A minibinder against a STAS/SEC14 domain-containing protein

The binder covers a largely hydrophobic surface of helices and loops, edged with charged side chains, on a STAS/SEC14 domain-containing protein from Anaerolineae. The binder itself has 64 residues in three helices. All structures and outcomes here are computed, with no measured affinities behind them.

Target sequence: MRDDGIIVYHFADSRRVTIDKFAETLREHRDAYTAASKAIKRLWYFSDDMMPTPYAVKTAMQLAKEMPPTLRSQIACVLANTRINTMIRYIFTQIDARKDYIHFFDDEASALEWLLTTESPIESP

Starting binder: MKKITKKEFLKILNKNPEEWQKVNIEFKEKFHRLLNADDKEIDKLDEEFEKMIEKEIKKLEKKQ

Modelled complex:
């Protein structure tokens, strides 16, 4: 966790064991911030080895469905604009269609500026 | 015929729009099937995706 309270994640690869561990970590942080009634701000980095497999995509969809409607959440994804990364962007735009809580940035500075200067609204069912 | 690793394949897709589009079409089709998939169907989709990747890699190896 950064000194400003932003939680940093690094996606190492697309193996199922890696995806499962990442999902476990996301759920732990989500639950802690939900219990504390605190907004959660997350910064995500993706390895060059990351391929959005069906398993990884389903895991992401399940996490989005599980998100509490009262949790204020922002995810800034630092992601180069490569062809492979457009697959990752496509998935997240489909998951975030109504909440606008996931944004993509070419560099860390832009991502941090967004996380520190904006607030995600609480979404009602 | 030189073997192409999955990592090298990803680099090829980033540089070659025609090869990229073939994989992207298959990816989007599988994504739509995934929306209502149960665990058994997810395993099937993973296997299909891996076989498609292997097939595209073999095609590129043949062109070398």
């Amino acid at each position: 966790m950064r000194d400003d309270g932003i939680i940093v994640y690094h996606f190492a690869d697309s193996r199922r064991v890696t995806i499962d561990k990442f999902a476990e970590t996301l759920r732990e942080h989500r639950d802690a911030y939900t219990a504390a009634s605190k907004a959660i701000k997350r910064l995500w980095y993706f390895s060059d080895d990351m391929m959005p497999t069906p398993y990884a995509v389903k895991t992401a969809m399940q996490l989005a469905k599980e998100m509490p409607p009262t949790l204020r959440s922002q995810i800034a994804c630092v992601l180069a604009n490569t062809r492979i990364n457009t697959m990752i962007r496509y998935i997240f735009t489909q998951i975030d269609a109504r909440k606008d809580y996931i944004h993509f940035f070419d560099d860390e500075a832009s991502a941090l500026e967004w996380l520190l200067t904006t607030e995600s609204p609480i979404e009602s069912p | 015929m030189k073997k192409i690793t999955k990592k090298e394949f990803l680099k090829i897709l980033n540089k070659n729009p025609e090869e990229w589009q073939k994989v992207n079409i298959e990816f989007k089709e599988k994504f739509h099937r995934l929306l209502n998939a149960d665990d058994k169907e997810i395993d099937k989709l993973d296997e299909e995706f891996e076989k498609m990747i292997e097939k595209e890699i073999k095609k590129l190896e043949k062109k070398q």

Each variant is made from the best design so far, the parent sequence. Mutations are always in the binder, and the residues they contact are the target's.

N16->S changes a loop residue that grazes the target's R83. Compared with the parent sequence, it produces looser predicted binding and is dropped. No reliable pose emerges, which so marginal a contact does not explain.

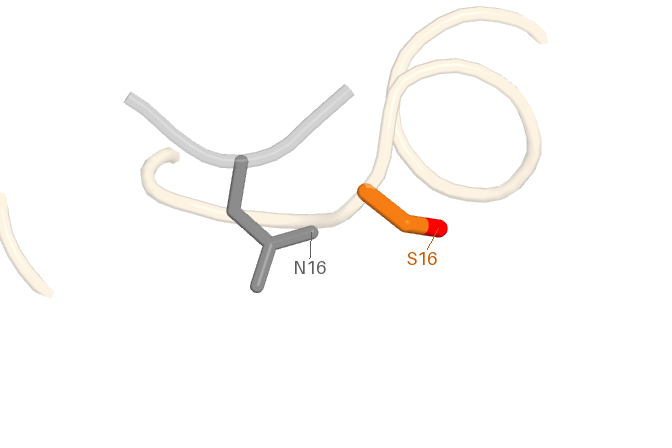
N16->S overlaid on the parent pose, old side chain gray and new orange; target residues, blue in close-ups, are too distant to appear here. Throughout, dashed lines are the polar contacts of just the one model drawn; the text counts only contacts that most of the models share.

The binder is next changed by N14->E + H32->S + I42->L. N14 hydrogen-bonds to the backbone of R83 and I84, H32 brushes Y90, and I42 rests on Y55 and K58. Predicted binding is enhanced, and all three are kept. E14 still bonds to R83 and reaches T82, S32 has no steady partner, and L42 adds P54. The broader coverage may help, but the credit cannot be divided.

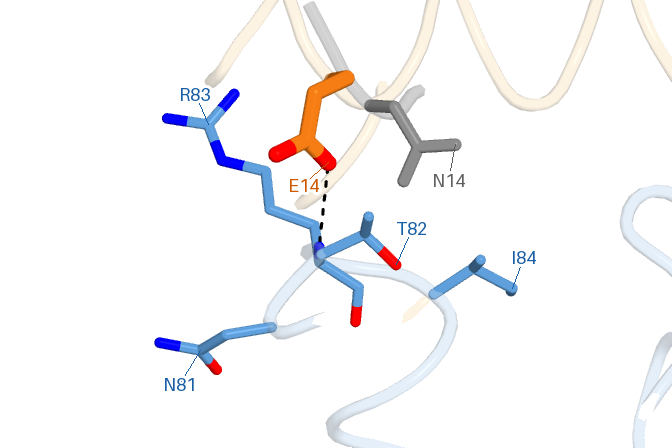
N14->E with target N81, T82, R83 and I84.

F31->T replaces a helix 2 ring lying against V57, Y90 and Q94. It is predicted to enhance affinity and is carried forward. T31 touches only Y90, while binder F27 gains V57 and binder F9 gains M51. Perhaps the smaller side chain lets the binder settle closer.

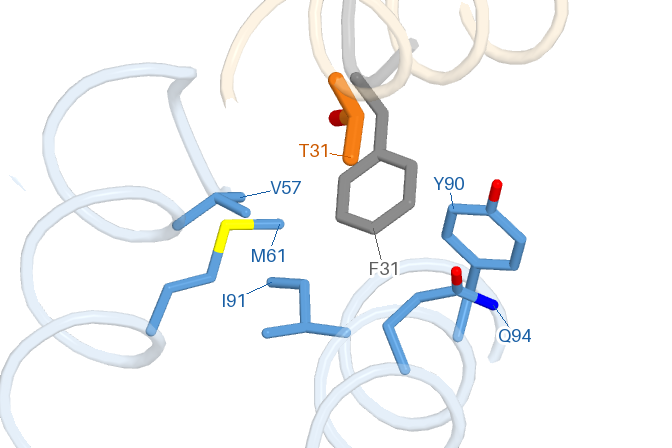
F31->T with target V57, M61, Y90, I91 and Q94.

In L10->F + K15->E + W20->Y, the old leucine contacts D49, M51 and I84, the lysine skims R83, and the tryptophan meets R83 and T86. The modelled interaction is reinforced, and this becomes the parent sequence. In a shifted pose, F10 spreads over M51, P52, T53, I84 and M87. Y20 keeps a hydrogen bond to the R83 backbone and meets M87, E15 has no lasting contact, and binder K7 gains a salt bridge to D49. The F10 ring plausibly fills its patch better, though it is not tested alone.

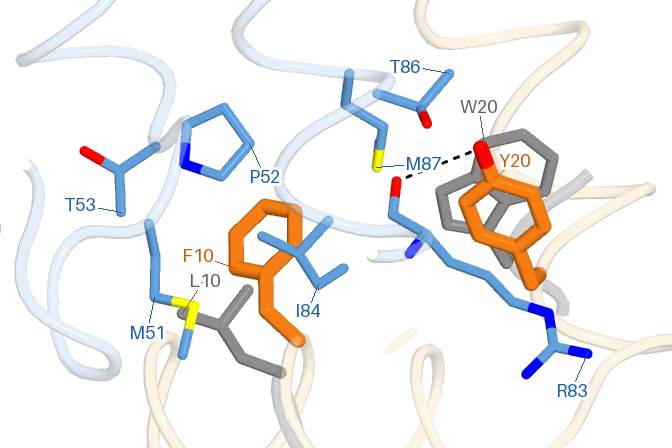
L10->F and W20->Y, old binder overlaid on the new pose, with target M51, P52, R83, I84 and M87.

F27->V + K28->V + T31->L alters helix 2, where F27 sits on P52, M87 and I91, K28 on Y90, and T31 on V57 and I91. It produces far looser predicted binding than the parent sequence, with no dependable pose. Valine probably cannot fill the ring's place, but either other mutation could contribute.

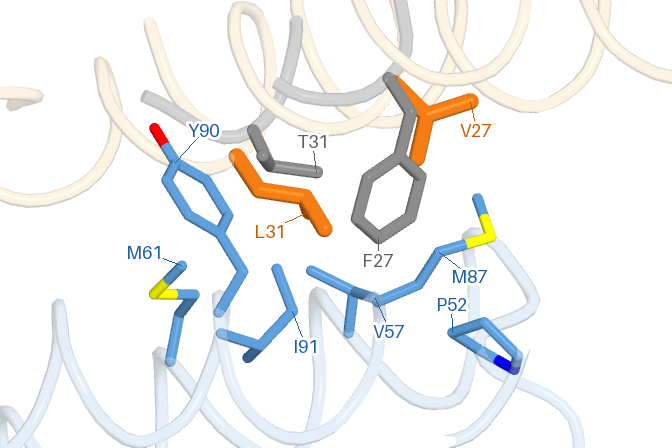
T31->L and F27->V overlaid on the parent pose, with target P52, V57, M87, Y90 and I91.

The binder is changed by L13->V + P17->Y + F27->M. L13 lightly touches R83 and I84, P17 leans on R83, and F27 covers P52, M87 and I91. A large predicted impairment follows, and the binder cannot be placed reliably. Flexible methionine may be a poor substitute for a flat ring, or losing proline may unsettle the start of helix 2.

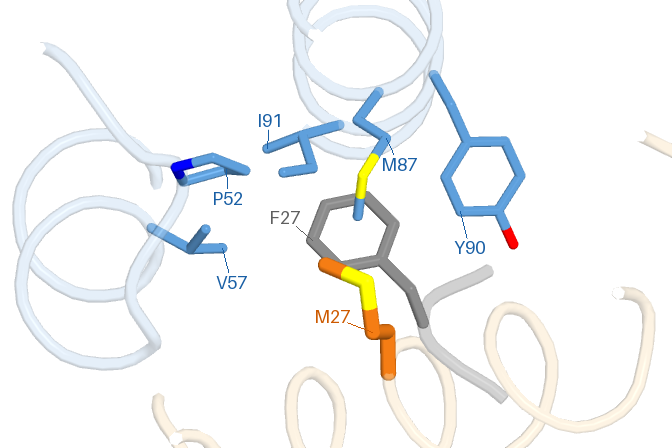
F27->M with target P52, V57, M87, Y90 and I91.

L34->M + A37->I involves a helix 2 leucine against M61 and a loop alanine whose backbone hydrogen-bonds to K65. The variant is computed to enhance affinity, and both mutations stay. M34 spans V57 and M61, I37 retains the backbone bond, and binder T31 regains Y90. Methionine's longer reach is a plausible cause, although the pair is not separated.

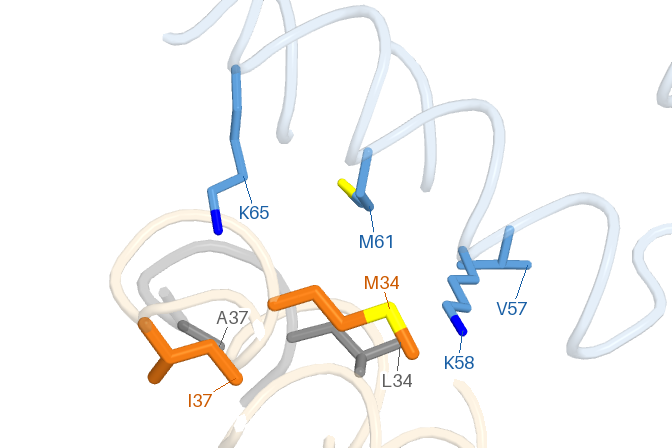
L34->M and A37->I with target V57, K58, M61 and K65.

F10->I + F27->L + F49->I exchanges rings for aliphatic side chains. F10 covers M51 through T53, I84 and M87, F27 covers P52, V57, M87 and I91, and F49 in helix 3 covers P54 and V57. The predicted interaction is badly undermined, leaving no credible pose. All three replacements are hydrophobic, so size and shape seem to matter at one or more of these sites.

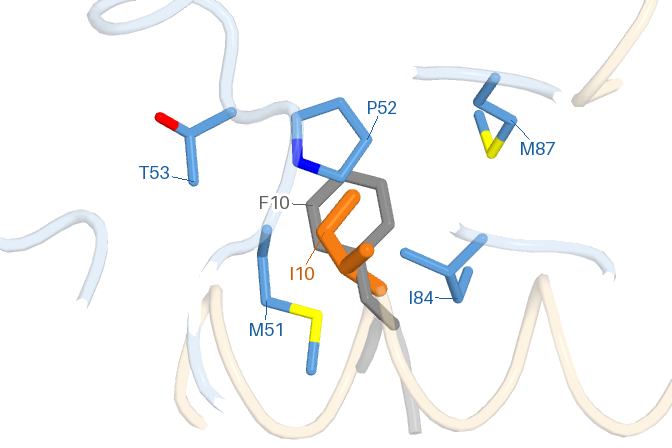
F10->I overlaid on the parent pose, with target M51, P52, T53, I84 and M87.

F27->Q + F49->L changes the two rings that share V57. Against the parent sequence, predicted binding is much looser, and no pose is trustworthy. An amide among hydrophobic residues is probably costly, and leucine may cover P54 less well.

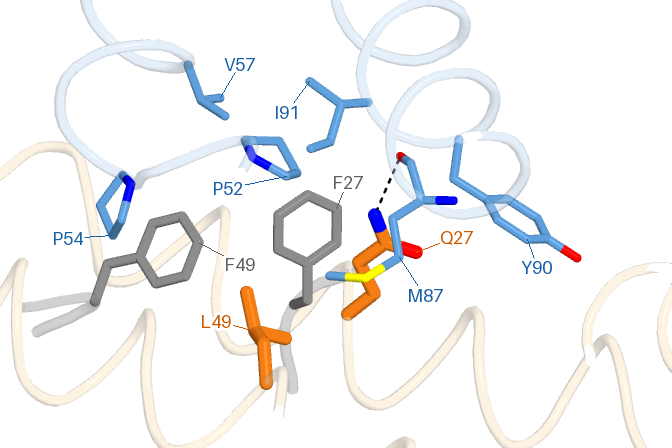
F27->Q and F49->L with target P52, P54, V57, M87 and I91.

The binder is changed by K28->A alone, trimming a lysine that lies against Y90. Severe predicted impairment follows, without a reliable pose. Lysine can lay its methylenes along an aromatic ring and offer it a positive charge, so the loss may reflect either role.

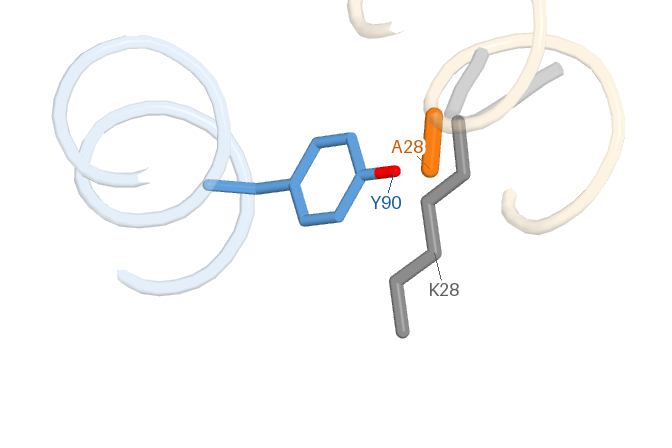
K28->A overlaid on the parent pose, with target Y90.

P17->E + K28->S replaces the proline on R83 and the lysine on Y90. This variant is predicted to reduce affinity sharply, and its placement is uncertain. Given the alanine result, shortening K28 may be explanation enough, which leaves the glutamate's effect unknown.

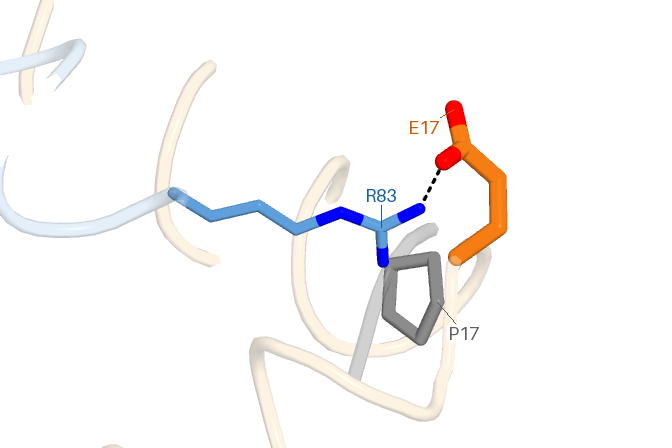
P17->E with target R83.

E14->V removes a helix 1 glutamate that lies along T82, R83 and I84 and hydrogen-bonds to the backbone of the latter two. The modelled interaction is greatly undermined, with no convincing pose. Valine's side chain cannot hydrogen-bond, and its branching suits a helix poorly; either could be responsible.

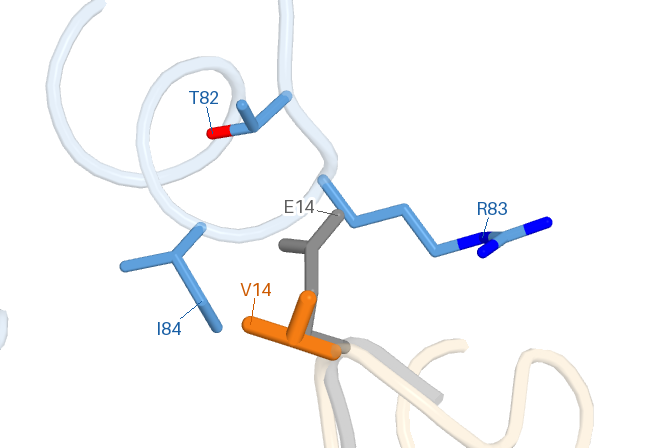
E14->V overlaid on the parent pose, with target T82, R83 and I84.

K7->H + E14->Q changes that same glutamate and the lysine salt-bridged to D49. Predicted binding is about equivalent, so the parent sequence stays. H7 hydrogen-bonds to D49 and touches M51, while Q14 preserves the bonds to R83 and I84. Polar substitutes that keep these partners appear to be tolerated, even without the original charges.

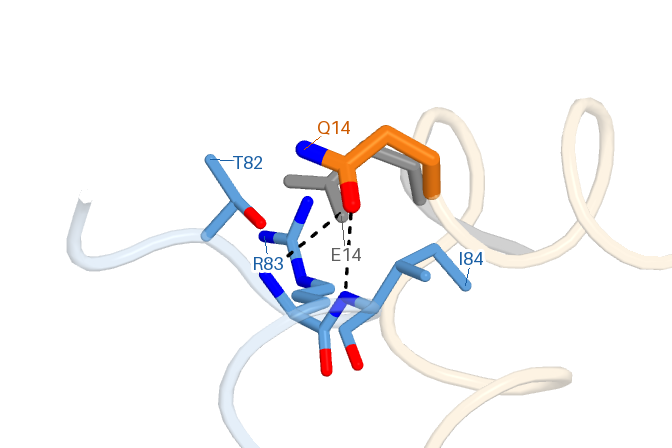
E14->Q with target T82, R83 and I84.

The binder is changed by S32->V, at a helix 2 position that only grazes Y90 and Q94. A large predicted impairment follows. V32 grazes the same pair, yet in helix 1, K6 loses T53, F10 loses M87, and K11 loses its salt bridge to D49. The local contacts do not explain these distant losses.

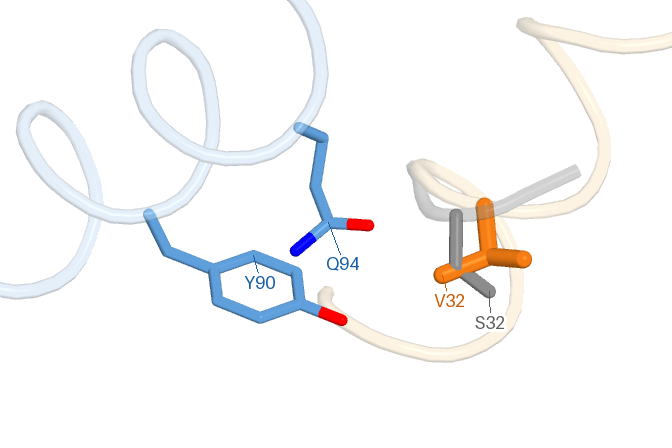
S32->V with target Y90 and Q94.

T31->F + M34->L + I37->A restores starting residues where T31 meets Y90 and I91, M34 meets V57 and M61, and the I37 backbone bonds to K65. The variant is computed to reduce affinity greatly. The pose shifts: F31 adds V57 and Q94, L34 adds P54, and A37 merely brushes K58, while binder K6 and K7 lose T53 and D49. Bulk at position 31 may unseat helix 1, consistent with the earlier gain from threonine, though the other reversions may share the blame.

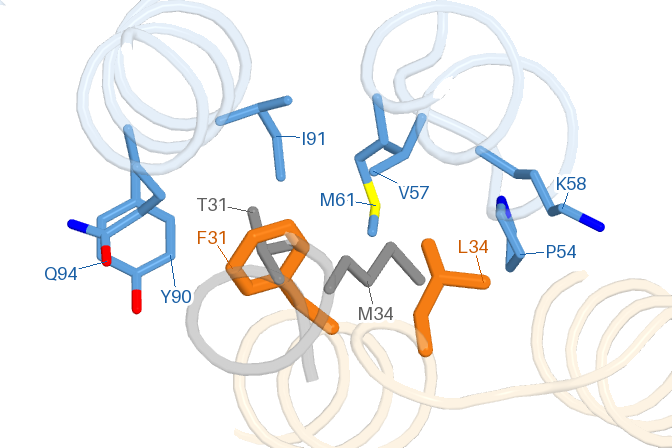
T31->F and M34->L with target P54, V57, M61, Y90, I91 and Q94.

L35->V + F49->H alters a loop leucine against M61, Q94 and I95, and the ring on P54 and V57. The predicted interaction is strongly undermined. In a displaced pose, V35 only skims K58, H49 meets M51, T53 and P54, and binder K7 loses D49. Valine's shorter reach and histidine's polarity could each loosen the hydrophobic packing.

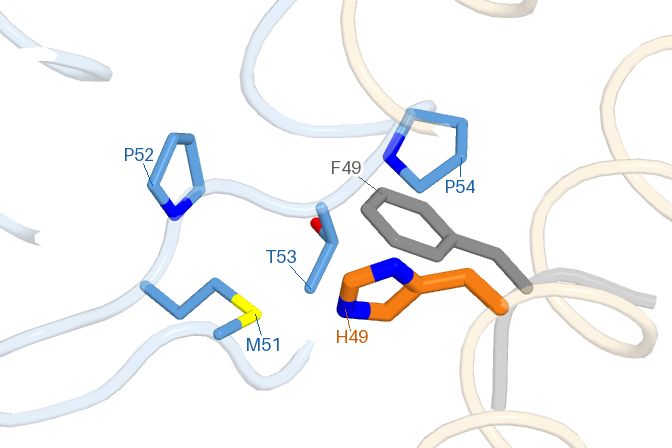
F49->H, old binder overlaid on the new pose, with target M51, P52, T53 and P54.

The best design carries L10->F + N14->E + K15->E + W20->Y + F31->T + H32->S + L34->M + A37->I + I42->L. It is predicted to bind far better than the start, with a confidently modelled interface.

Final binder: MKKITKKEFFKILEENPEEYQKVNIEFKEKTSRMLNIDDKELDKLDEEFEKMIEKEIKKLEKKQ

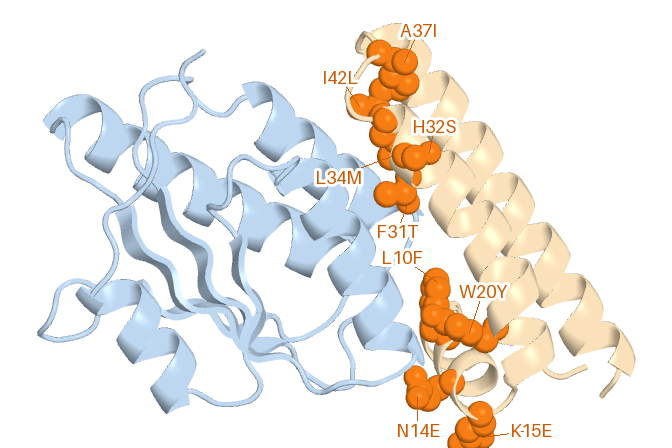
The final complex, target pale blue and binder pale orange, with side chains that differ from the start as orange spheres.

The predictions favor aromatic rings at binder positions 10, 27 and 49, over the target's M51, P52, P54, V57, I84, M87 and I91. Every variant that removes one fares far worse, though always alongside other mutations. Binder M34 and L35 extend this hydrophobic cover toward the target's M61. At the rim, the favored binder has a hydrogen-bonding side chain such as glutamate or glutamine at 14 for the R83 and I84 backbone, tyrosine at 20 beside R83, a polar partner for D49 at 7, and lysine at 28 against Y90.

The predictions argue against phenylalanine in place of threonine at binder position 31, valine at 14 or 32, a short side chain at 28, and serine at 16. They favor large side chains at particular sites, with small ones at 31 and 32 that may leave the rest room to seat.